# Shaping a nanobody against a Roseateles protein

The target is a carboxypeptidase regulatory-like domain-containing protein from an unclassified Roseateles, and the sequence here may be just one domain of it. The site spans several strands and their adjoining loops, where small and nonpolar residues lie alongside arginines.

Target sequence: MRQNAAILALALMPMTVHAKCGELTYLLEGQIEDRSGRPAAGALVGASWMEGGQPAGPAIAVADRAGRYRLSVQFRPNDDMPLQGEACADRLDRVGVVAYLGRQRSTPIQVSISGIRQQLPKLRIDGASVSP

Starting nanobody sequence: EVQLQASGGGLVQAGGSLRLSCAASGSVLWLPGVAWYRQSPGKERELVAKSYLGDTKYADSVKGRFTISNDAAKNTVDLQMNSLKPEDTAVYYCNAVAWDVEGRSIGRESVWGQGTQVTVSS

The two are predicted to dock like this:
């Protein structure tokens, strides 16, 4: 009787290698204006989020001449790949976003995320200058 | 270089209140996250409260008595401490996740400043 084959089969059957859920790319779009309501061409936008209870980011984009930007957030779920038939549950749920140009910035905002592609609220660079 | 400074400590009788502030100096764009720690004599530094993107957590020993508020628009974070007890006596420190004005992230770096002494007399 091959005790080695029976013992090895039982010892190996409960062990699984858990793959991590793959990265998700979110496309967040919006517009940046200056204090006068004109497009803030060349302004930067930065986003922060959370992955597995830990700070994540930044993602950074630059506004075009019309003040429009496309911000790509590569989100790494913290979950192992679920068992058969289930989708990965961990999702990007919120981002903190701030726009800036030179020493001026917008008021940072938090935005709830509900889809892979989303339009963000308009940002205005009219806040206090960043302190030296 | 970003520096954090905790302030607002002092001597207070048990049952009293204090409000601590954490101010960032230097070229800080914004503070998405902050944490308050304290260190009592002869003990290790312990987490008191933290906030990141609106999520807050408190140590059990201060829950219901301490309130953290994060005002990202003003780059300030306060810790309101009510119903103070002698065991709250400690040096209090703030630590932050910060972005600088050049768009560089200091997001996972622990940035420690000087603490502020809180002394609660019975």

Residues are numbered sequentially along each chain, without an antibody numbering scheme. The structures, and the effect assigned to each mutation, come from computer prediction and are not measured. Each step mutates the incumbent, the best design so far, and is judged against it.

## Contacts across the three CDR loops

What does W99S, in CDR3, do? It is predicted to weaken binding, so the starting design remains the incumbent. The binder's tryptophan lies against target S48 and P58 and hydrogen-bonds to S48, whereas the serine variant cannot be placed reliably on the target. Serine can also form hydrogen bonds, so the broad ring is probably what is missed.

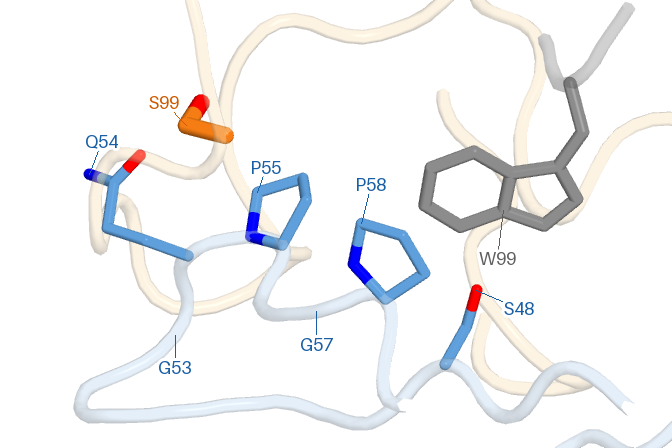
W99S is overlaid on the earlier pose near target S48, P55 and P58, with the old side chain gray, the new one orange and target residues blue. Each close-up shows one of several predicted models, with close polar atoms joined by dashes; only those that persist from model to model count as bonds in the text.

How do Y52Q and L53I fare together in CDR2? The pair is expected to reduce affinity and is dropped. Binder Y52 rests on target M50 and P55 and hydrogen-bonds to the W49 backbone. Binder L53 meets target S48 and W49, while its backbone bonds to R94. With both changed, no convincing arrangement emerges. Either the lost aromatic ring or isoleucine's different branching could be responsible.

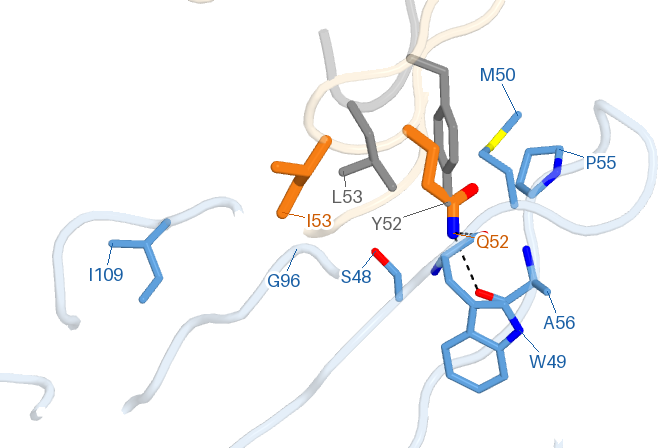
Y52Q and L53I appear with target residues including S48, W49, M50 and P55.

What follows from L29S in CDR1? This mutation is predicted to impair binding, and leucine stays. Binder L29 nestles against target V98, Y100 and R105, with a backbone hydrogen bond to R105. The variant's position is uncertain, but a small polar serine seems a poor match for the nonpolar surface that leucine covers.

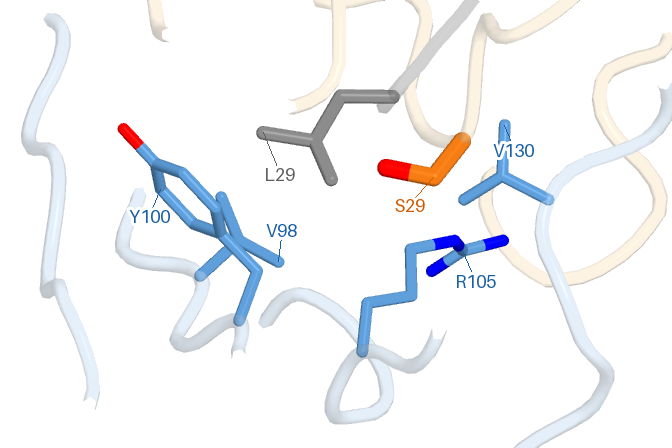
L29S is overlaid on the earlier pose beside target V98, Y100, R105 and V130.

How does the design respond to V101E in CDR3? Affinity is expected to fall, and the incumbent stands. The binder's valine touches target V130, while the glutamate variant has no dependable pose. Placing a charge against that hydrocarbon side chain probably costs favorable interactions with water.

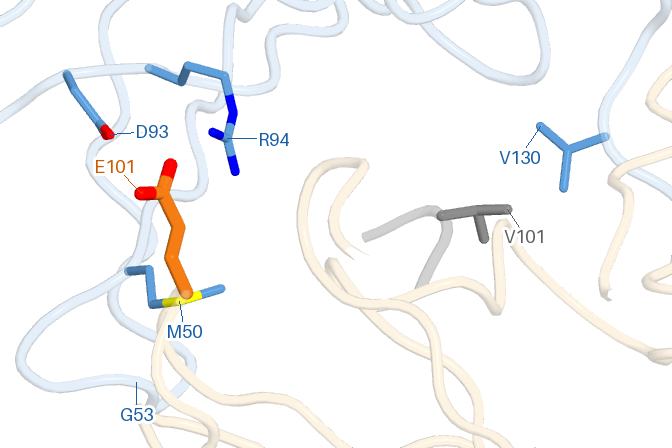
V101E is shown with target M50, G53, D93, R94 and V130.

What about V97G, near the start of CDR3? It is predicted to weaken binding and is set aside. Binder V97 leans on target P55, and with glycine there the complex is poorly defined. Removing the side chain may both forfeit that contact and loosen the base of the loop.

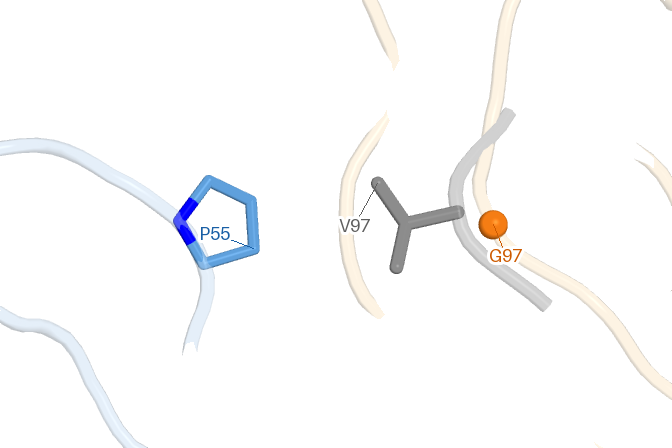
V97G is shown beside target P55.

What happens with G54A in CDR2 plus W99E in CDR3? Together they are predicted to impair binding, and neither is kept. Binder G54 only grazes target Q110, while binder W99 has its ring against target S48 and P58. The variant cannot be positioned with confidence. Losing the tryptophan would fit the W99S result, although the alanine's share is unknown.

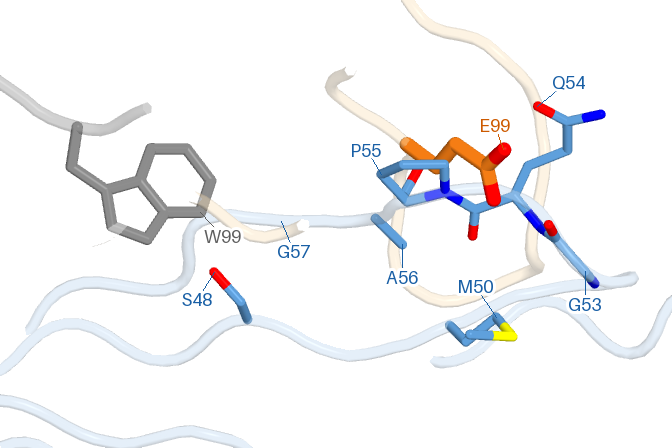
W99E is overlaid on the earlier pose near target S48, M50, P55 and G57.

Does P32A in CDR1 make a difference? It is expected to reduce affinity, leaving the starting design in place. Binder P32 merely brushes target S48, yet the alanine variant finds no reliable placement. So slight a contact explains little, and proline's rigid ring may instead help shape the loop.

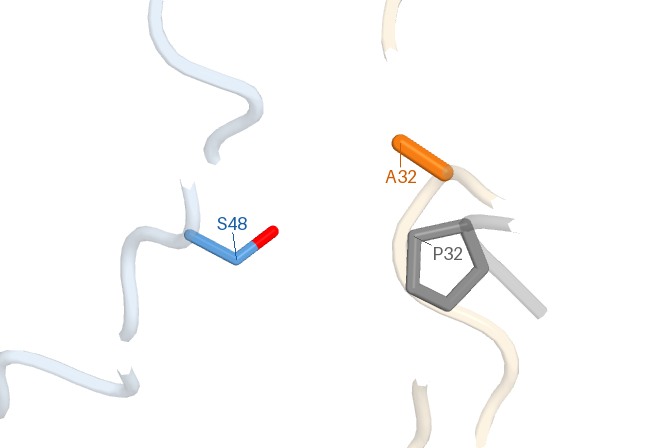
P32A appears next to target S48.

What comes of combining V101I and G103R in CDR3? The pair is predicted to strengthen binding greatly, and this variant becomes the incumbent. Binder I101 keeps valine's contact with target V130 and also reaches target Y100. Binder G103 skims target I60 and Y100, but its arginine replacement has no lasting partner. Elsewhere, binder R108 gains contact with target A56. Fuller nonpolar packing by isoleucine is a plausible reason, though neither mutation is tested alone.

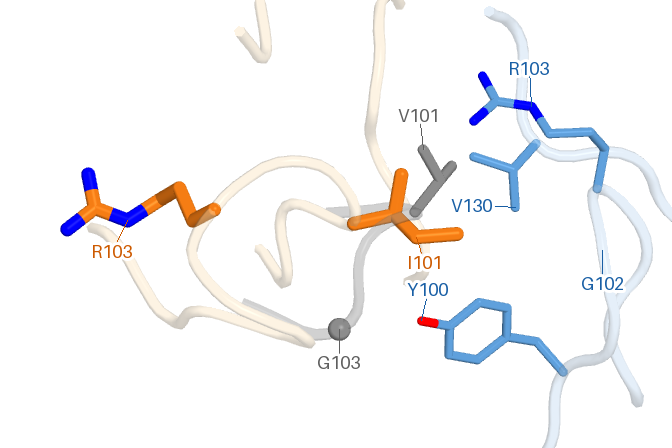
Binder mutations V101I and G103R are shown with target Y100, G102, R103 and V130.

## CDR2 and its flank

How does K57D in CDR2 compare with this incumbent? It is predicted to impair binding and is not carried forward. Neither lysine nor aspartate holds a steady contact with the target, but the binder shifts. Its Y52 gains packing against target W49, while its L29 loses packing with target V98 and R105 and its L53 leaves target S48. The charge reversal seems to act indirectly, by a route the contacts do not reveal.

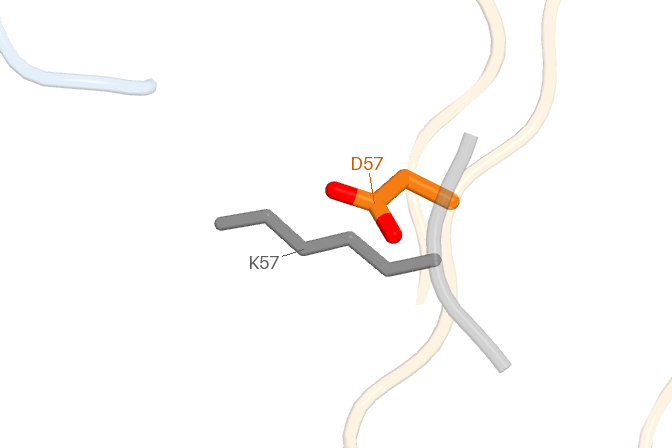
K57D is shown with no target residue close enough to draw.

And L53E, in the same loop? This step is expected to reduce affinity sharply, so leucine is retained. Glutamate gives up the contacts with target S48 and W49 and the backbone bond to R94, touching target P108 in a shifted pose. Binder Y52 trades target P55 for other partners, and binder L29 loses packing with target V98 and R105. A charged group probably cannot settle where leucine sits.

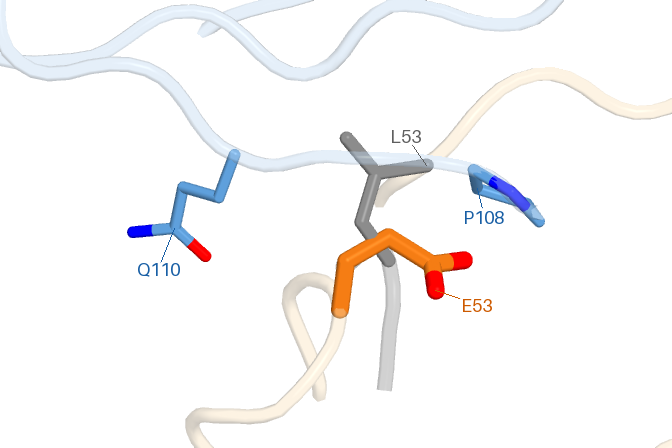
L53E appears with target P108 and Q110, with the earlier binder overlaid on the new pose.

## CDR1 and CDR3 around target Y100

What is the effect of L29R in CDR1 with I106F in CDR3? Binding is predicted to be much weaker, and both are discarded. The new arginine touches target Y100 and V130, but lacks leucine's contacts with V98 and R105 and sits near the like charge of target R103. Binder I106 meets target I60 and Y100, whereas phenylalanine keeps only I60. The pose moves, and binder L53 loses its hold on target S48 and R94. Repulsion and poorer packing may both contribute.

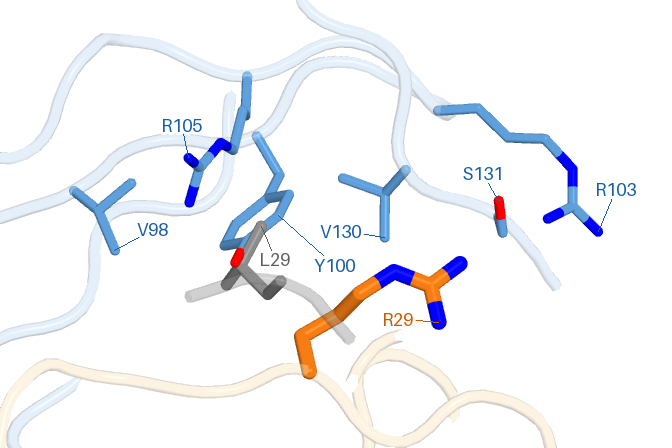
L29R is shown among target V98, Y100, R103, R105, V130 and S131.

Where does D100F in CDR3 lead? It is predicted to improve binding and joins V101I and G103R in the incumbent. Neither the aspartate nor the phenylalanine engages the target consistently. Hydrogen bonds appear elsewhere, from binder Y52 to target S48, from the binder's L53 backbone to target Q110, and from its E102 backbone to target Y100. Meanwhile binder W99 loses its bond to target S48, and binder D55 and R108 part from target M50 and A56, respectively. The benefit may come from a change in how CDR3 sits.

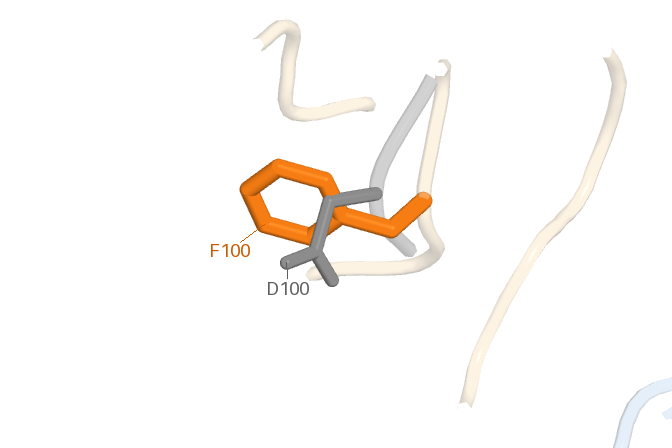
D100F is shown without target residues, as none lies near enough.

## The CDR2 turn, CDR1 and the base of CDR3

What does L53A do to CDR2's part of the interface? It is predicted to weaken binding severely, and the incumbent is unchanged. Binder L53 covers target S48 and W49, with backbone bonds to R94 and Q110, while the alanine variant yields no trustworthy pose. Alanine offers the same backbone groups, which suggests that leucine's bulk matters as well as its nonpolar character.

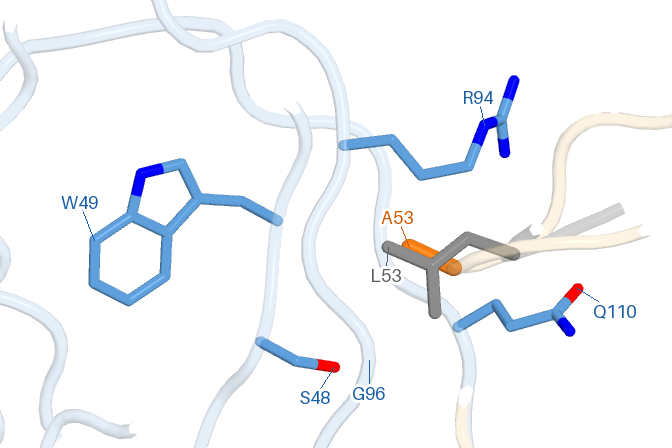
L53A appears with target S48, W49, R94, G96 and Q110.

How about G54R, next along the loop? Predicted binding is essentially unchanged, and the incumbent keeps glycine. Arginine lies against target Q110, which glycine scarcely reaches. Binder S27 gains a bond between its backbone and that of target S131, while binder I106 loses contact with target L44. There appears to be room for a long side chain here, without a clear reward.

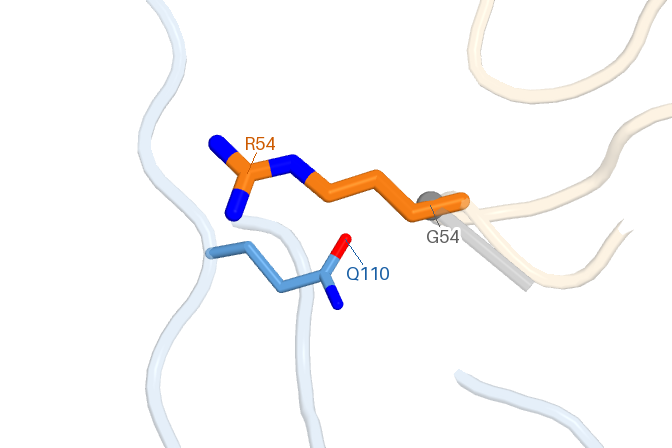
G54R is shown beside target Q110.

What results from L29E in CDR1? It is expected to reduce affinity greatly and is left behind. The incumbent's leucine sits against target V98, Y100 and R105, but the glutamate variant has no well-defined placement. An acid might seem suited to the nearby arginines. Taken with L29S and the step containing L29R, however, the result suggests that this spot favors nonpolar packing.

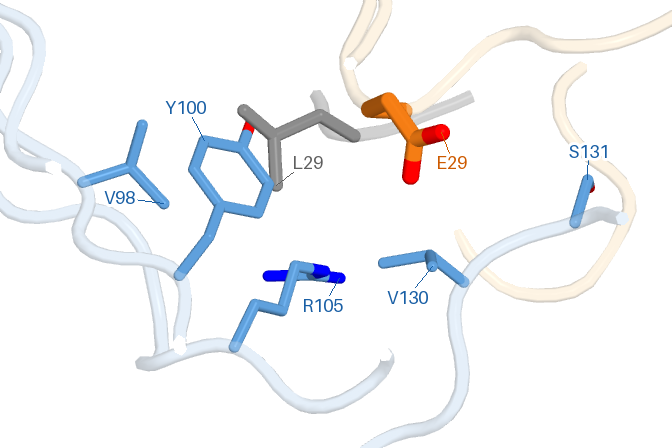
L29E is overlaid among target V98, Y100, R105, V130 and S131.

What does S110D bring at the base of CDR3? It is expected to enhance affinity and enters the incumbent. Neither serine nor aspartate has a persistent target partner. Binder Y52 gains contact with target Q54 but loses its hydrogen bond to S48, binder L53 gains target M50, and binder I106 loses target L44. These scattered changes do not clearly explain the gain.

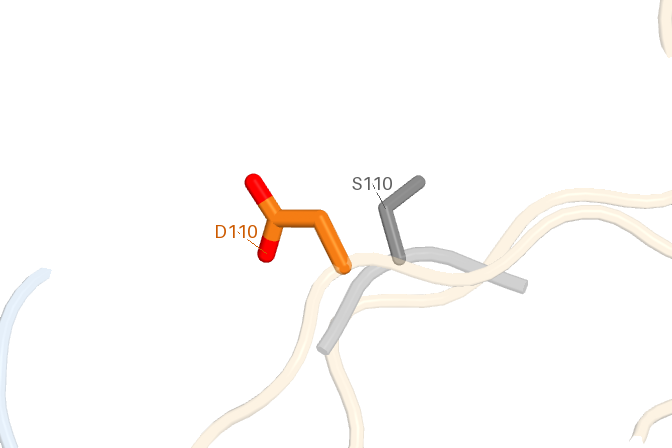
S110D is shown with no target residue within drawing range.

## The interface as a whole

The best design carries V101I, G103R, D100F and S110D. It is predicted to bind far better than the starting nanobody, and its interface is modelled with confidence.

Final sequence: EVQLQASGGGLVQAGGSLRLSCAASGSVLWLPGVAWYRQSPGKERELVAKSYLGDTKYADSVKGRFTISNDAAKNTVDLQMNSLKPEDTAVYYCNAVAWFIERRSIGREDVWGQGTQVTVSS

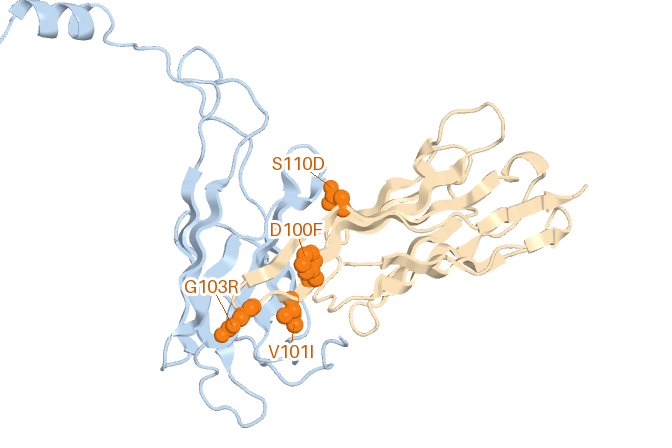
The final complex has the target in pale blue and the binder in pale orange, with side chains that differ from the start as orange spheres.

What does this target want from a binder? The predictions favor substantial nonpolar and aromatic side chains on all three loops. In CDR1, leucine suits binder position 29, against target V98, Y100 and R105. Binder W30, never mutated here, covers target S48, G96, V98 and P108. In CDR2, leucine suits position 53, against target S48, W49 and M50. Beside it, binder Y52 lies over target M50, Q54 and P55, and binder D55 forms a salt bridge with target R94, though neither is tested alone.

In CDR3, the predictions favor valine at 97 against target P55, tryptophan at 99 over the surface around target S48 and P58, and a branched nonpolar residue at 101 against target Y100 and V130. Binder I106 adds packing on target P58, I60 and Y100. Positions without direct contact also deserve attention, since binder F100, D110 and the original K57 are each preferred to the alternative tried.

The predictions argue against shrinking binder positions 29, 53, 97 or 99, or swapping P32 for alanine. They also disfavor charges at binder positions 29, 53 and 101, even where a nearby target arginine seems to invite an acid.